The binder covers a largely helical surface of a bacterial DUF433 domain-containing protein. Tyrosine, tryptophan, histidine and leucine side chains form its middle, with an arginine-bearing loop on one side and another aromatic helix on the other. The binder, a 79-residue miniprotein, lays its first helix across this surface, while its second and third helices, a loop and a short strand add flanking contacts.

Target sequence: MKGRFAMKARGKTVHKTDYPHIVKTEGVNGGAATIEGTRIAVWHVVGYYYELGMSVEAILLDWDYLKPAAIFSALAYYHDNKREIDKLREENSYEHWLEHHAHKAAQTSPQ

Starting binder sequence: MKKKEKEEKYLRKKVIMYVLTLAFIVGDKEFADKLLELVEDMDEKALERAAEVLKKAIESEEIDPKKVAKEIYEISKPQ

A model of the two together, with the target as the first chain:
């Protein structure tokens, strides 16, 4: 189940949110809102659901240790915290990577 | 043909997102650099294998980015 990651996260400071299953843990995902006991951040779920168009069922097929309640709670968290989550989505998007990659190549390509 | 193109496009987008997921988890911005270039040239079978490697790495007890990168590179090589 989730035991392997939960053991690794042991002893870290966990901050509960107003949403069941959603926590912020120091040292996990840089402290980003994350499904408790996993490495799956809220912004990951949001991307899978809204950008990839994955259904809840499809997400559960890939991440079969997640509870449906955790996915719905992550989506609920997102809709109450859009600014926070959209910033993470933008900063970690493929489009952001393309801009960073092109910028880095121009700066670090002496040849 | 059209259905296959849609499935491959979906899989590529999924693998891209899983690479970015893992890069965020490990806190290594440069982890994504090489891997995303490799994903651009992967066929559907390579994308399926890459998605599984990334999924398992995200769930693993301890993530070894170099090992994951090597596995993805090997998947990307022409047959």
């Amino acid at each position: 189940m989730k035991g392997r990651f939960a053991m690794k996260a042991r002893g870290k400071t966990v901050h509960k949110t107003d949403y069941p299953h959603i926590v912020k843990t120091e040292g996990v995902n840089g402290g980003a809102a994350t499904i408790e006991g996993t490495r799956i951040a809220v912004w990951h779920v949001v991307g899978y659901y809204y950008e990839l168009g994955m259904s809840v069922e499809a997400i559960l097929l890939d991440w079969d240790y997640l509870k449906p309640a955790a996915i719905f709670s992550a989506l609920a968290y997102y809709h109450d915290n859009k600014r926070e989550i959209d910033k993470l989505r933008e900063e970690n998007s493929y489009e952001h990577w393309l801009e960073h990659h092109a910028h880095k190549a121009a700066q670090t390509s002496p040849q | 043909m059209k259905k296959k193109e849609k499935e491959e496009k979906y899989l590529r987008k999924k693998v891209i997102m899983y690479v970015l997921t893992l890069a965020f988890i490990v806190g290594d911005k440069e982890f994504a650099d090489k891997l995303l270039e490799l994903v651009e040239d992967m066929d559907e079978k390579a994308l399926e294998r890459a998605a599984e490697v990334l999924k398992k790495a995200i769930e693993s007890e301890e993530i070894d980015p170099k090992k994951v990168a090597k596995e993805i590179y090997e998947i990307s090589k022409p047959q």

Each mutant is made from the best design so far and compared with it, beginning with the starting binder. The structures and changes in binding described here are predictions, not measurements.

## Mutant 1: I25T, D33Y, L36A, E61D

Binder Ile25 touches target Arg39, and binder Glu61 meets target Arg4 and Arg39. On the binder's second helix, Asp33 bonds to target Trp97 and Lys104, and Leu36 lies against target Tyr94 and Trp97.

The mutant is predicted to bind much more weakly. The Arg39 contacts survive, but Tyr33 cannot form the salt bridge, Ala36 falls short of Tyr94, and Asp61 trades Arg4 for target Gly3. Several losses probably add up.

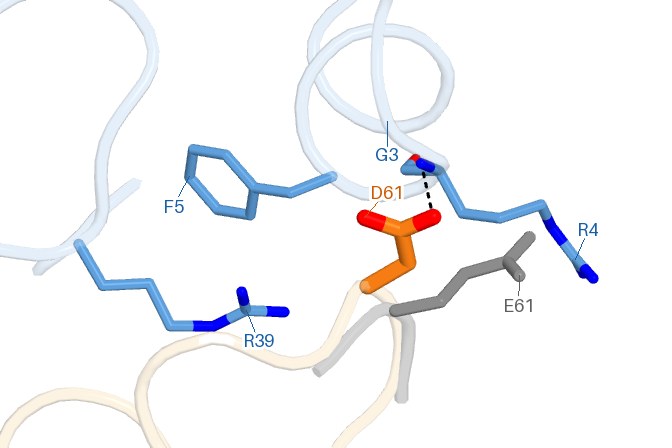
E61D, with the old side chain in gray, the new one in orange, and target Gly3, Arg4, Phe5 and Arg39 in blue. Throughout, dashed lines are the polar contacts of just the one model drawn; some don't hold up in repeat predictions, and the text doesn't count them.

## Mutant 2: M17L, E59M

Binder Met17 sits among target Gly47, Tyr48, Glu51 and Leu52, while binder Glu59 rests on target Trp63 and Tyr65.

Predicted binding is essentially unchanged, so the starting design stays. Leu17 gives up only Glu51, and Met59 keeps Trp63. Leucine seems able to cover this nonpolar patch much as methionine does.

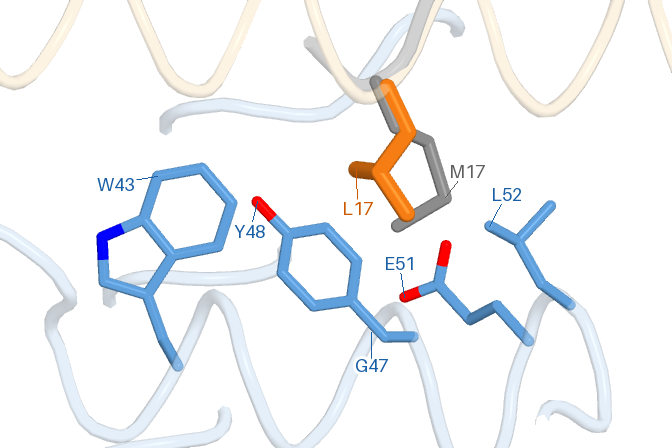
M17L beside target Gly47, Tyr48, Glu51 and Leu52.

## Mutant 3: I16M, F24L

Binder Ile16 touches target Tyr94, and binder Phe24 fills a pocket lined by target Asn29, Ala32, Trp43, Leu88 and Asn92.

With both edits, the design is predicted to bind much more weakly, and no reliable bound structure emerges. Leucine may be too small for the pocket, though I16M could share the blame.

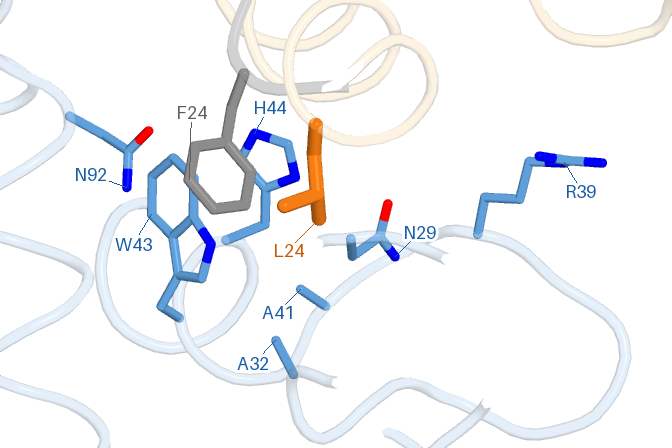
F24L among target Asn29, Ala32, Trp43 and Asn92.

## Mutant 4: K13R, Y18L, D33N, I58F

In the binder, Lys13 meets target Glu51 and Leu52, Asp33 meets target Trp97 and Lys104, and Ile58 meets target Arg39 and Trp63. Binder Tyr18 touches target Tyr48 and Trp63 and hydrogen-bonds to Asp62.

This combination is predicted to bind more weakly. Arg13 keeps lysine's contacts and Phe58 adds target Ile40, but Leu18 retains only Trp63 and Asn33 loses the salt bridge. The losses appear to outweigh the gain.

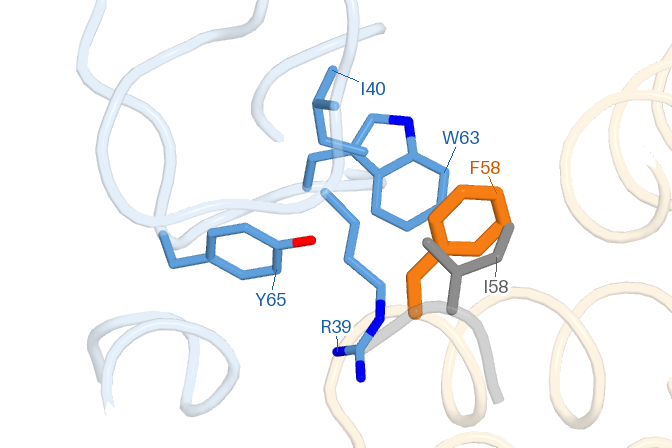
I58F near target Arg39, Ile40 and Trp63.

## Mutant 5: K13Y, E40I, E59Y, E61R

Binder Lys13 hydrogen-bonds to the backbone of target Glu51. Of the three binder glutamates, Glu40 bonds to target Tyr94, Glu59 touches target Trp63 and Tyr65, and Glu61 meets target Arg4 and Arg39.

The result is predicted to bind much more weakly. Both tyrosines keep the old neighbors, but Ile40 loses the hydrogen bond, Arg61 leaves Arg4, and binder Ile58 loses its backbone bond to Arg39. A positive charge near two target arginines is plausibly unwelcome.

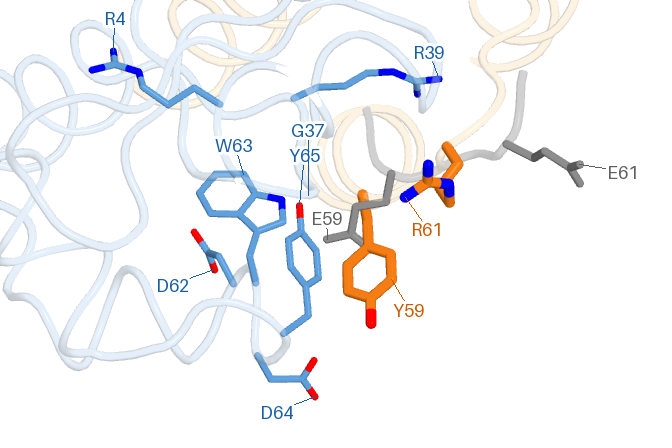
E59Y and E61R with target Arg4, Arg39, Trp63 and Tyr65.

## Mutant 6: I25D, E61T

Binder Ile25 and Glu61 both contact target Arg39, and Glu61 also touches target Arg4.

This mutant is predicted to bind much more weakly, although Asp25 gains a salt bridge to Arg39 and a bond to the backbone of target Asn29. Thr61 leaves Arg4, and binder Lys13 and Ile58 lose hydrogen bonds. Burying a carboxylate strips away its water, a cost that a new salt bridge may not repay.

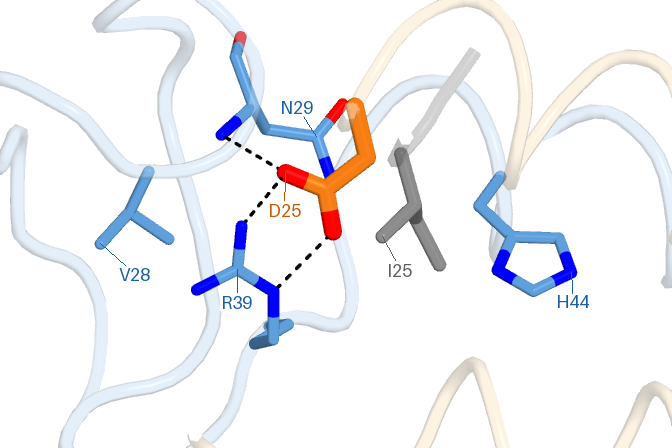
I25D beside target Asn29, Arg39 and His44.

## Mutant 7: K13R, M17S, E30R, I58W

Binder Lys13 and Met17 cover the patch around target Glu51 and Leu52. Binder Ile58 meets target Arg39 and Trp63, while binder Glu30 has no lasting partner on the target.

The design is predicted to bind much more weakly, and its placement becomes uncertain. Serine may leave the nonpolar patch uncovered, or tryptophan may crowd its site, but there are no contacts to test either idea.

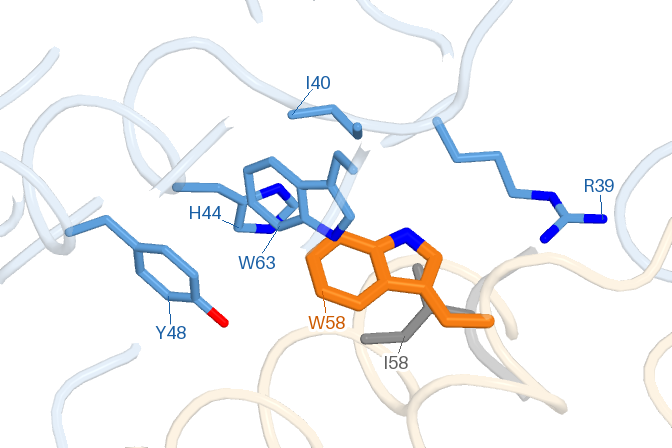
I58W near target Arg39, Ile40, Tyr48 and Trp63.

## Mutant 8: M17T, Y18L, T21W, A57Y

Binder Met17, Tyr18 and Thr21 all contact target Tyr48, with Thr21 also touching target His44. Binder Ala57 only grazes target Arg39.

Edited this way, the binder is predicted to bind much more weakly. Trp21 reaches target Ile40, His44, Tyr48 and Trp63, but Thr17 nearly loses touch and Tyr57 finds no stable partner. Binder Ile25 and Ile58 also lose contacts with Arg39, suggesting that added bulk displaces its neighbors.

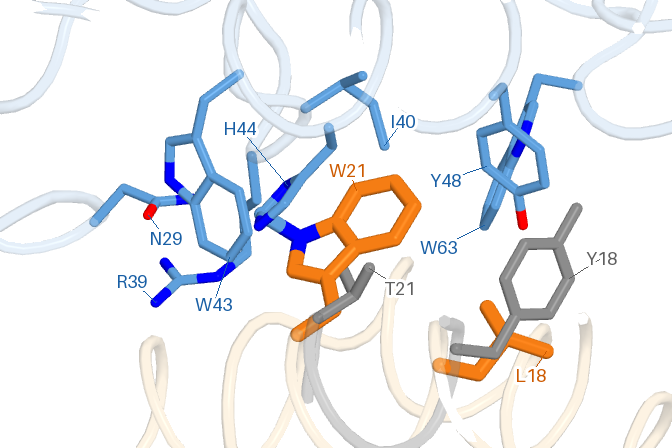
T21W and Y18L against target Ile40, His44, Tyr48 and Trp63.

## Mutant 9: M17L, Y18L, I25Y

Along the binder's first helix, Met17 covers target Gly47, Tyr48, Glu51 and Leu52, Tyr18 meets target Tyr48, Asp62 and Trp63, and Ile25 touches only target Arg39.

The mutant is predicted to bind more tightly and becomes the best design so far. Both leucines retain most of the nonpolar contact. Tyr25 spreads over target Asn29, Arg39, Ile40 and His44, hydrogen-bonding to His44 and the Ala41 backbone. That wider reach may help, though no edit is isolated.

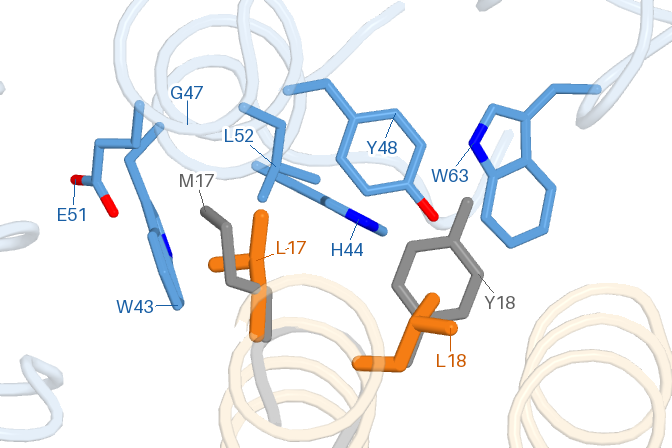
M17L and Y18L with target Gly47, Tyr48, Leu52 and Trp63.

## Mutant 10: K55N, E59R

Binder Lys55 now forms a salt bridge with target Asp62 and touches Trp63. Binder Glu59 lies on target Trp63 and Tyr65.

The double mutant is predicted to bind much more weakly. Asn55 hydrogen-bonds to Trp63 and Arg59 pairs with target Asp64, but the old salt bridge goes, along with packing around Trp63. The new polar bonds apparently fail to compensate.

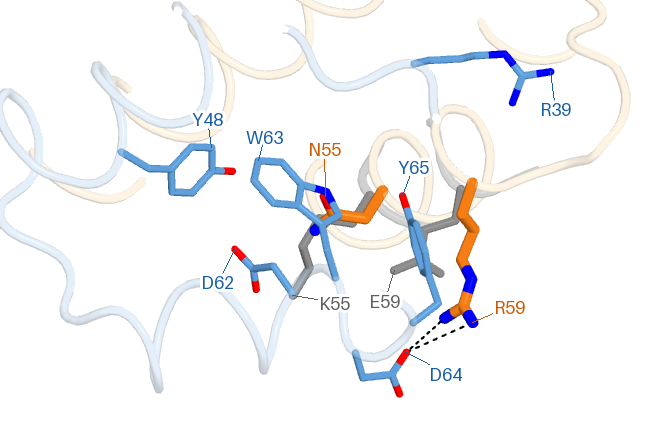
E59R and K55N beside target Asp62, Trp63, Asp64 and Tyr65.

## Mutant 11: K29M, I63R

Binder Lys29 makes no consistent contact with the target, whereas binder Ile63 leans on target Arg39.

This design is predicted to bind much more weakly. Met29 finds target Trp97 and His100, but Arg63 disengages, and binder Tyr25 loses its bond to target His44. Repulsion between the new arginine and Arg39 is a plausible cause.

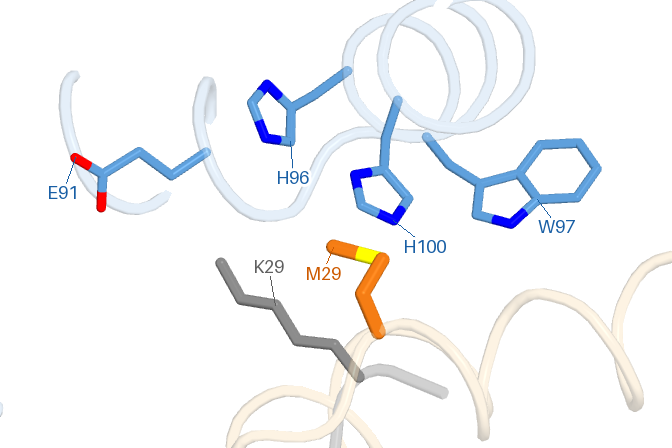
K29M near target Trp97 and His100.

## Mutant 12: I16R, T21F, Y25I, K55N

In the binder, Ile16 touches target Tyr94, Thr21 touches target Trp43 and His44, Tyr25 spans the region around target Arg39 and His44, and Lys55 meets target Asp62 and Trp63.

Predicted to bind more tightly, this mutant becomes the best design so far. Phe21 nestles among target Trp43, His44, Tyr48 and Trp63, and Asn55 hydrogen-bonds to target Tyr48, Asp62 and Trp63. Arg16 keeps Tyr94, while Ile25 keeps Arg39 and His44. Aromatic packing and the new bonds together probably outweigh the loss of Tyr25. K55N also appears in mutant 10, a reminder not to judge an edit by one combination.

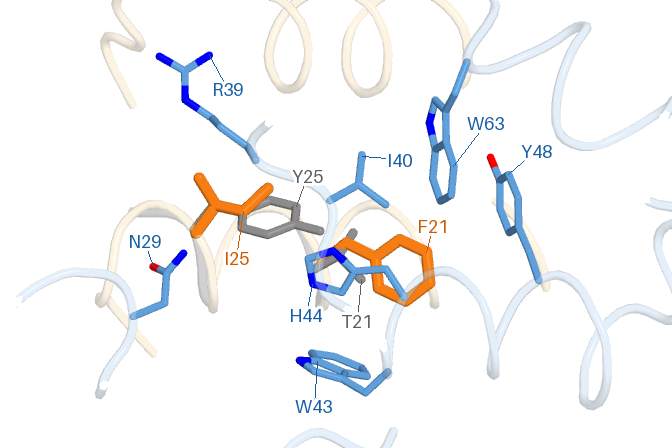
Y25I and T21F among target Arg39, Trp43, His44, Tyr48 and Trp63.

## Mutant 13: F21Y, D33N, L36Q

Binder Phe21 occupies that aromatic cluster. Binder Asp33 hydrogen-bonds to target Trp97, and binder Leu36 covers target Tyr94 and Trp97.

The mutant is predicted to bind more weakly. All three positions keep their partners, and Tyr21 even adds hydrogen bonding, so the contacts do not explain the result well. Burying polar groups at binder positions 21 and 36 may be costly.

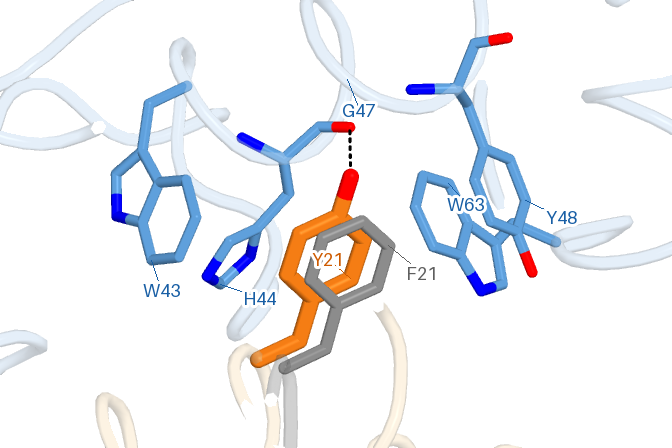
F21Y within target Trp43, His44, Tyr48 and Trp63.

## Mutant 14: F24M, E37K, N55D

Binder Phe24 touches target Asn29, Ala32, Trp43 and Leu88, and binder Glu37 meets target Trp97 and His101. Binder Asn55 bonds to target Tyr48, Asp62 and Trp63.

This set yields a design predicted to bind much more weakly. Met24 reaches only Asn29 and Trp43, Lys37 loses His101, and Asp55 keeps only the Trp63 bond while facing the like charge of Asp62. Each could contribute.

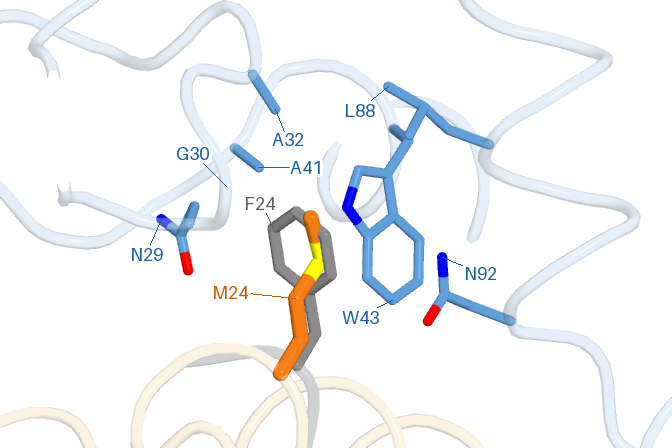
F24M among target Asn29, Ala32, Trp43 and Leu88.

## Mutant 15: Y10F, K13A

Binder Tyr10 and Lys13 both touch target Leu52, and Lys13 also bonds to the backbone of target Glu51.

The mutant is predicted to bind more tightly, and both edits are carried forward. Phe10 now reaches target Met54 as well as Leu52, while Ala13 merely brushes Leu52. Removing a hydroxyl and a charge may suit this nonpolar edge, and the lysine's hydrogen bond seems dispensable.

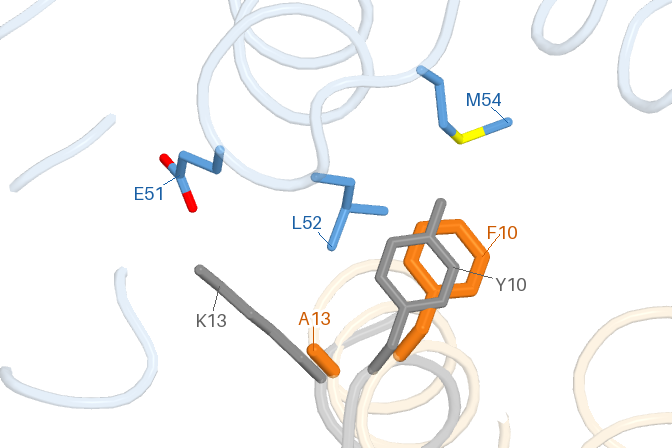
Y10F and K13A beside target Glu51, Leu52 and Met54.

## Mutant 16: F10Y, R16I, L18Y, F21T

These edits restore starting residues. In the binder, Phe10 touches target Leu52 and Met54, Arg16 touches target Tyr94, Leu18 touches target Tyr48, and Phe21 fills the aromatic cluster.

The reverted design is predicted to bind much more weakly, with no dependable bound arrangement. Emptying the cluster is a reasonable suspect, but the four edits cannot be separated.

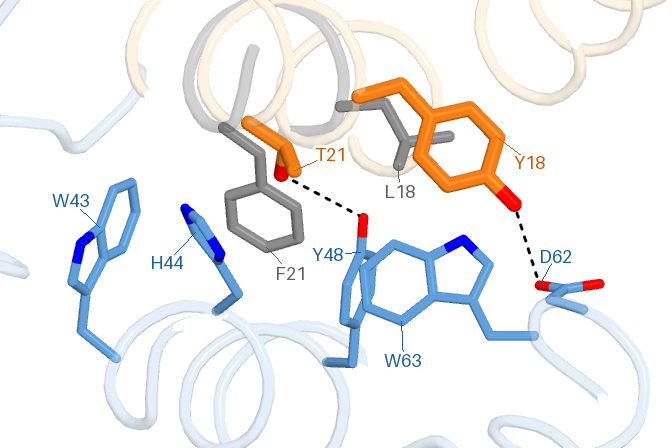
F21T and L18Y with target Trp43, His44, Tyr48, Asp62 and Trp63.

## Mutant 17: F21M, I63V

Binder Phe21 contacts target Trp43, His44, Tyr48 and Trp63, and binder Ile63 rests on target Arg39.

This mutant is predicted to bind more weakly. Both new residues keep the same partners, though binder Glu61 loses touch with target Lys8. Flexible methionine may fit the rings less snugly than phenylalanine, and valine offers less surface than isoleucine.

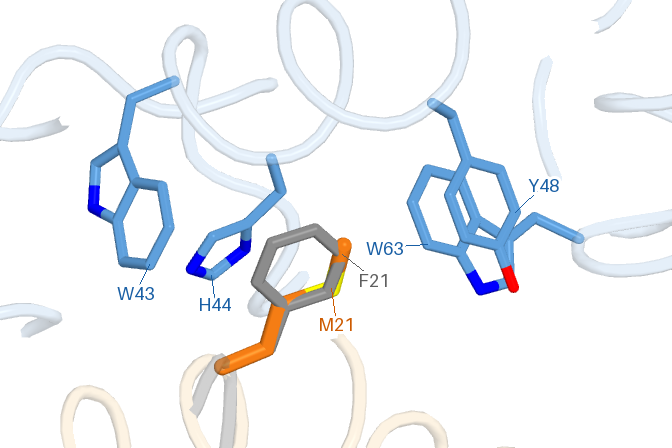
F21M among target Trp43, His44, Tyr48 and Trp63.

## What this target wants from a binder

The best design overall is mutant 15, predicted to bind much more tightly than the start. It carries Y10F, K13A, I16R, M17L, Y18L, T21F and K55N, with binder position 25 back at isoleucine.

Final binder sequence: MKKKEKEEKFLRAKVRLLVLFLAFIVGDKEFADKLLELVEDMDEKALERAAEVLNKAIESEEIDPKKVAKEIYEISKPQ

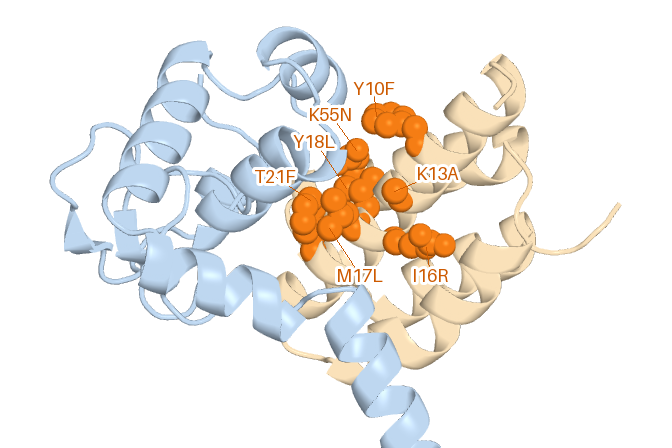
The final complex, with the target in pale blue, the binder in pale orange, and side chains that differ from the start as orange spheres.

The predictions favor a nonpolar face on the binder's first helix. At its center are Phe21, in the target's aromatic cluster, and Phe24, in the pocket beside target Trp43. Binder Phe10, Leu17 and Leu18 extend the face over target Tyr48, Leu52 and Met54, and position 25 accepts isoleucine or tyrosine.

Around this core, they favor neutral Asn55 for hydrogen bonds to target Tyr48, Asp62 and Trp63. They also favor keeping binder Asp33, Leu36, Glu37 and Glu40 along the helix bearing target Trp97. Target Arg39 is best met by binder Ile63 and the backbone of binder residues 58, 60 and 61, with binder Glu61 and Glu62 facing target Arg4 and Lys8.

Because the edits come in groups, the warnings are inferences. The predictions argue against small polar residues at binder positions 17 and 25, replacing Phe21 or Phe24, positive charge at 61 or 63, and negative charge at 55. They favor a well-filled nonpolar core over extra polar bonds gained at its expense.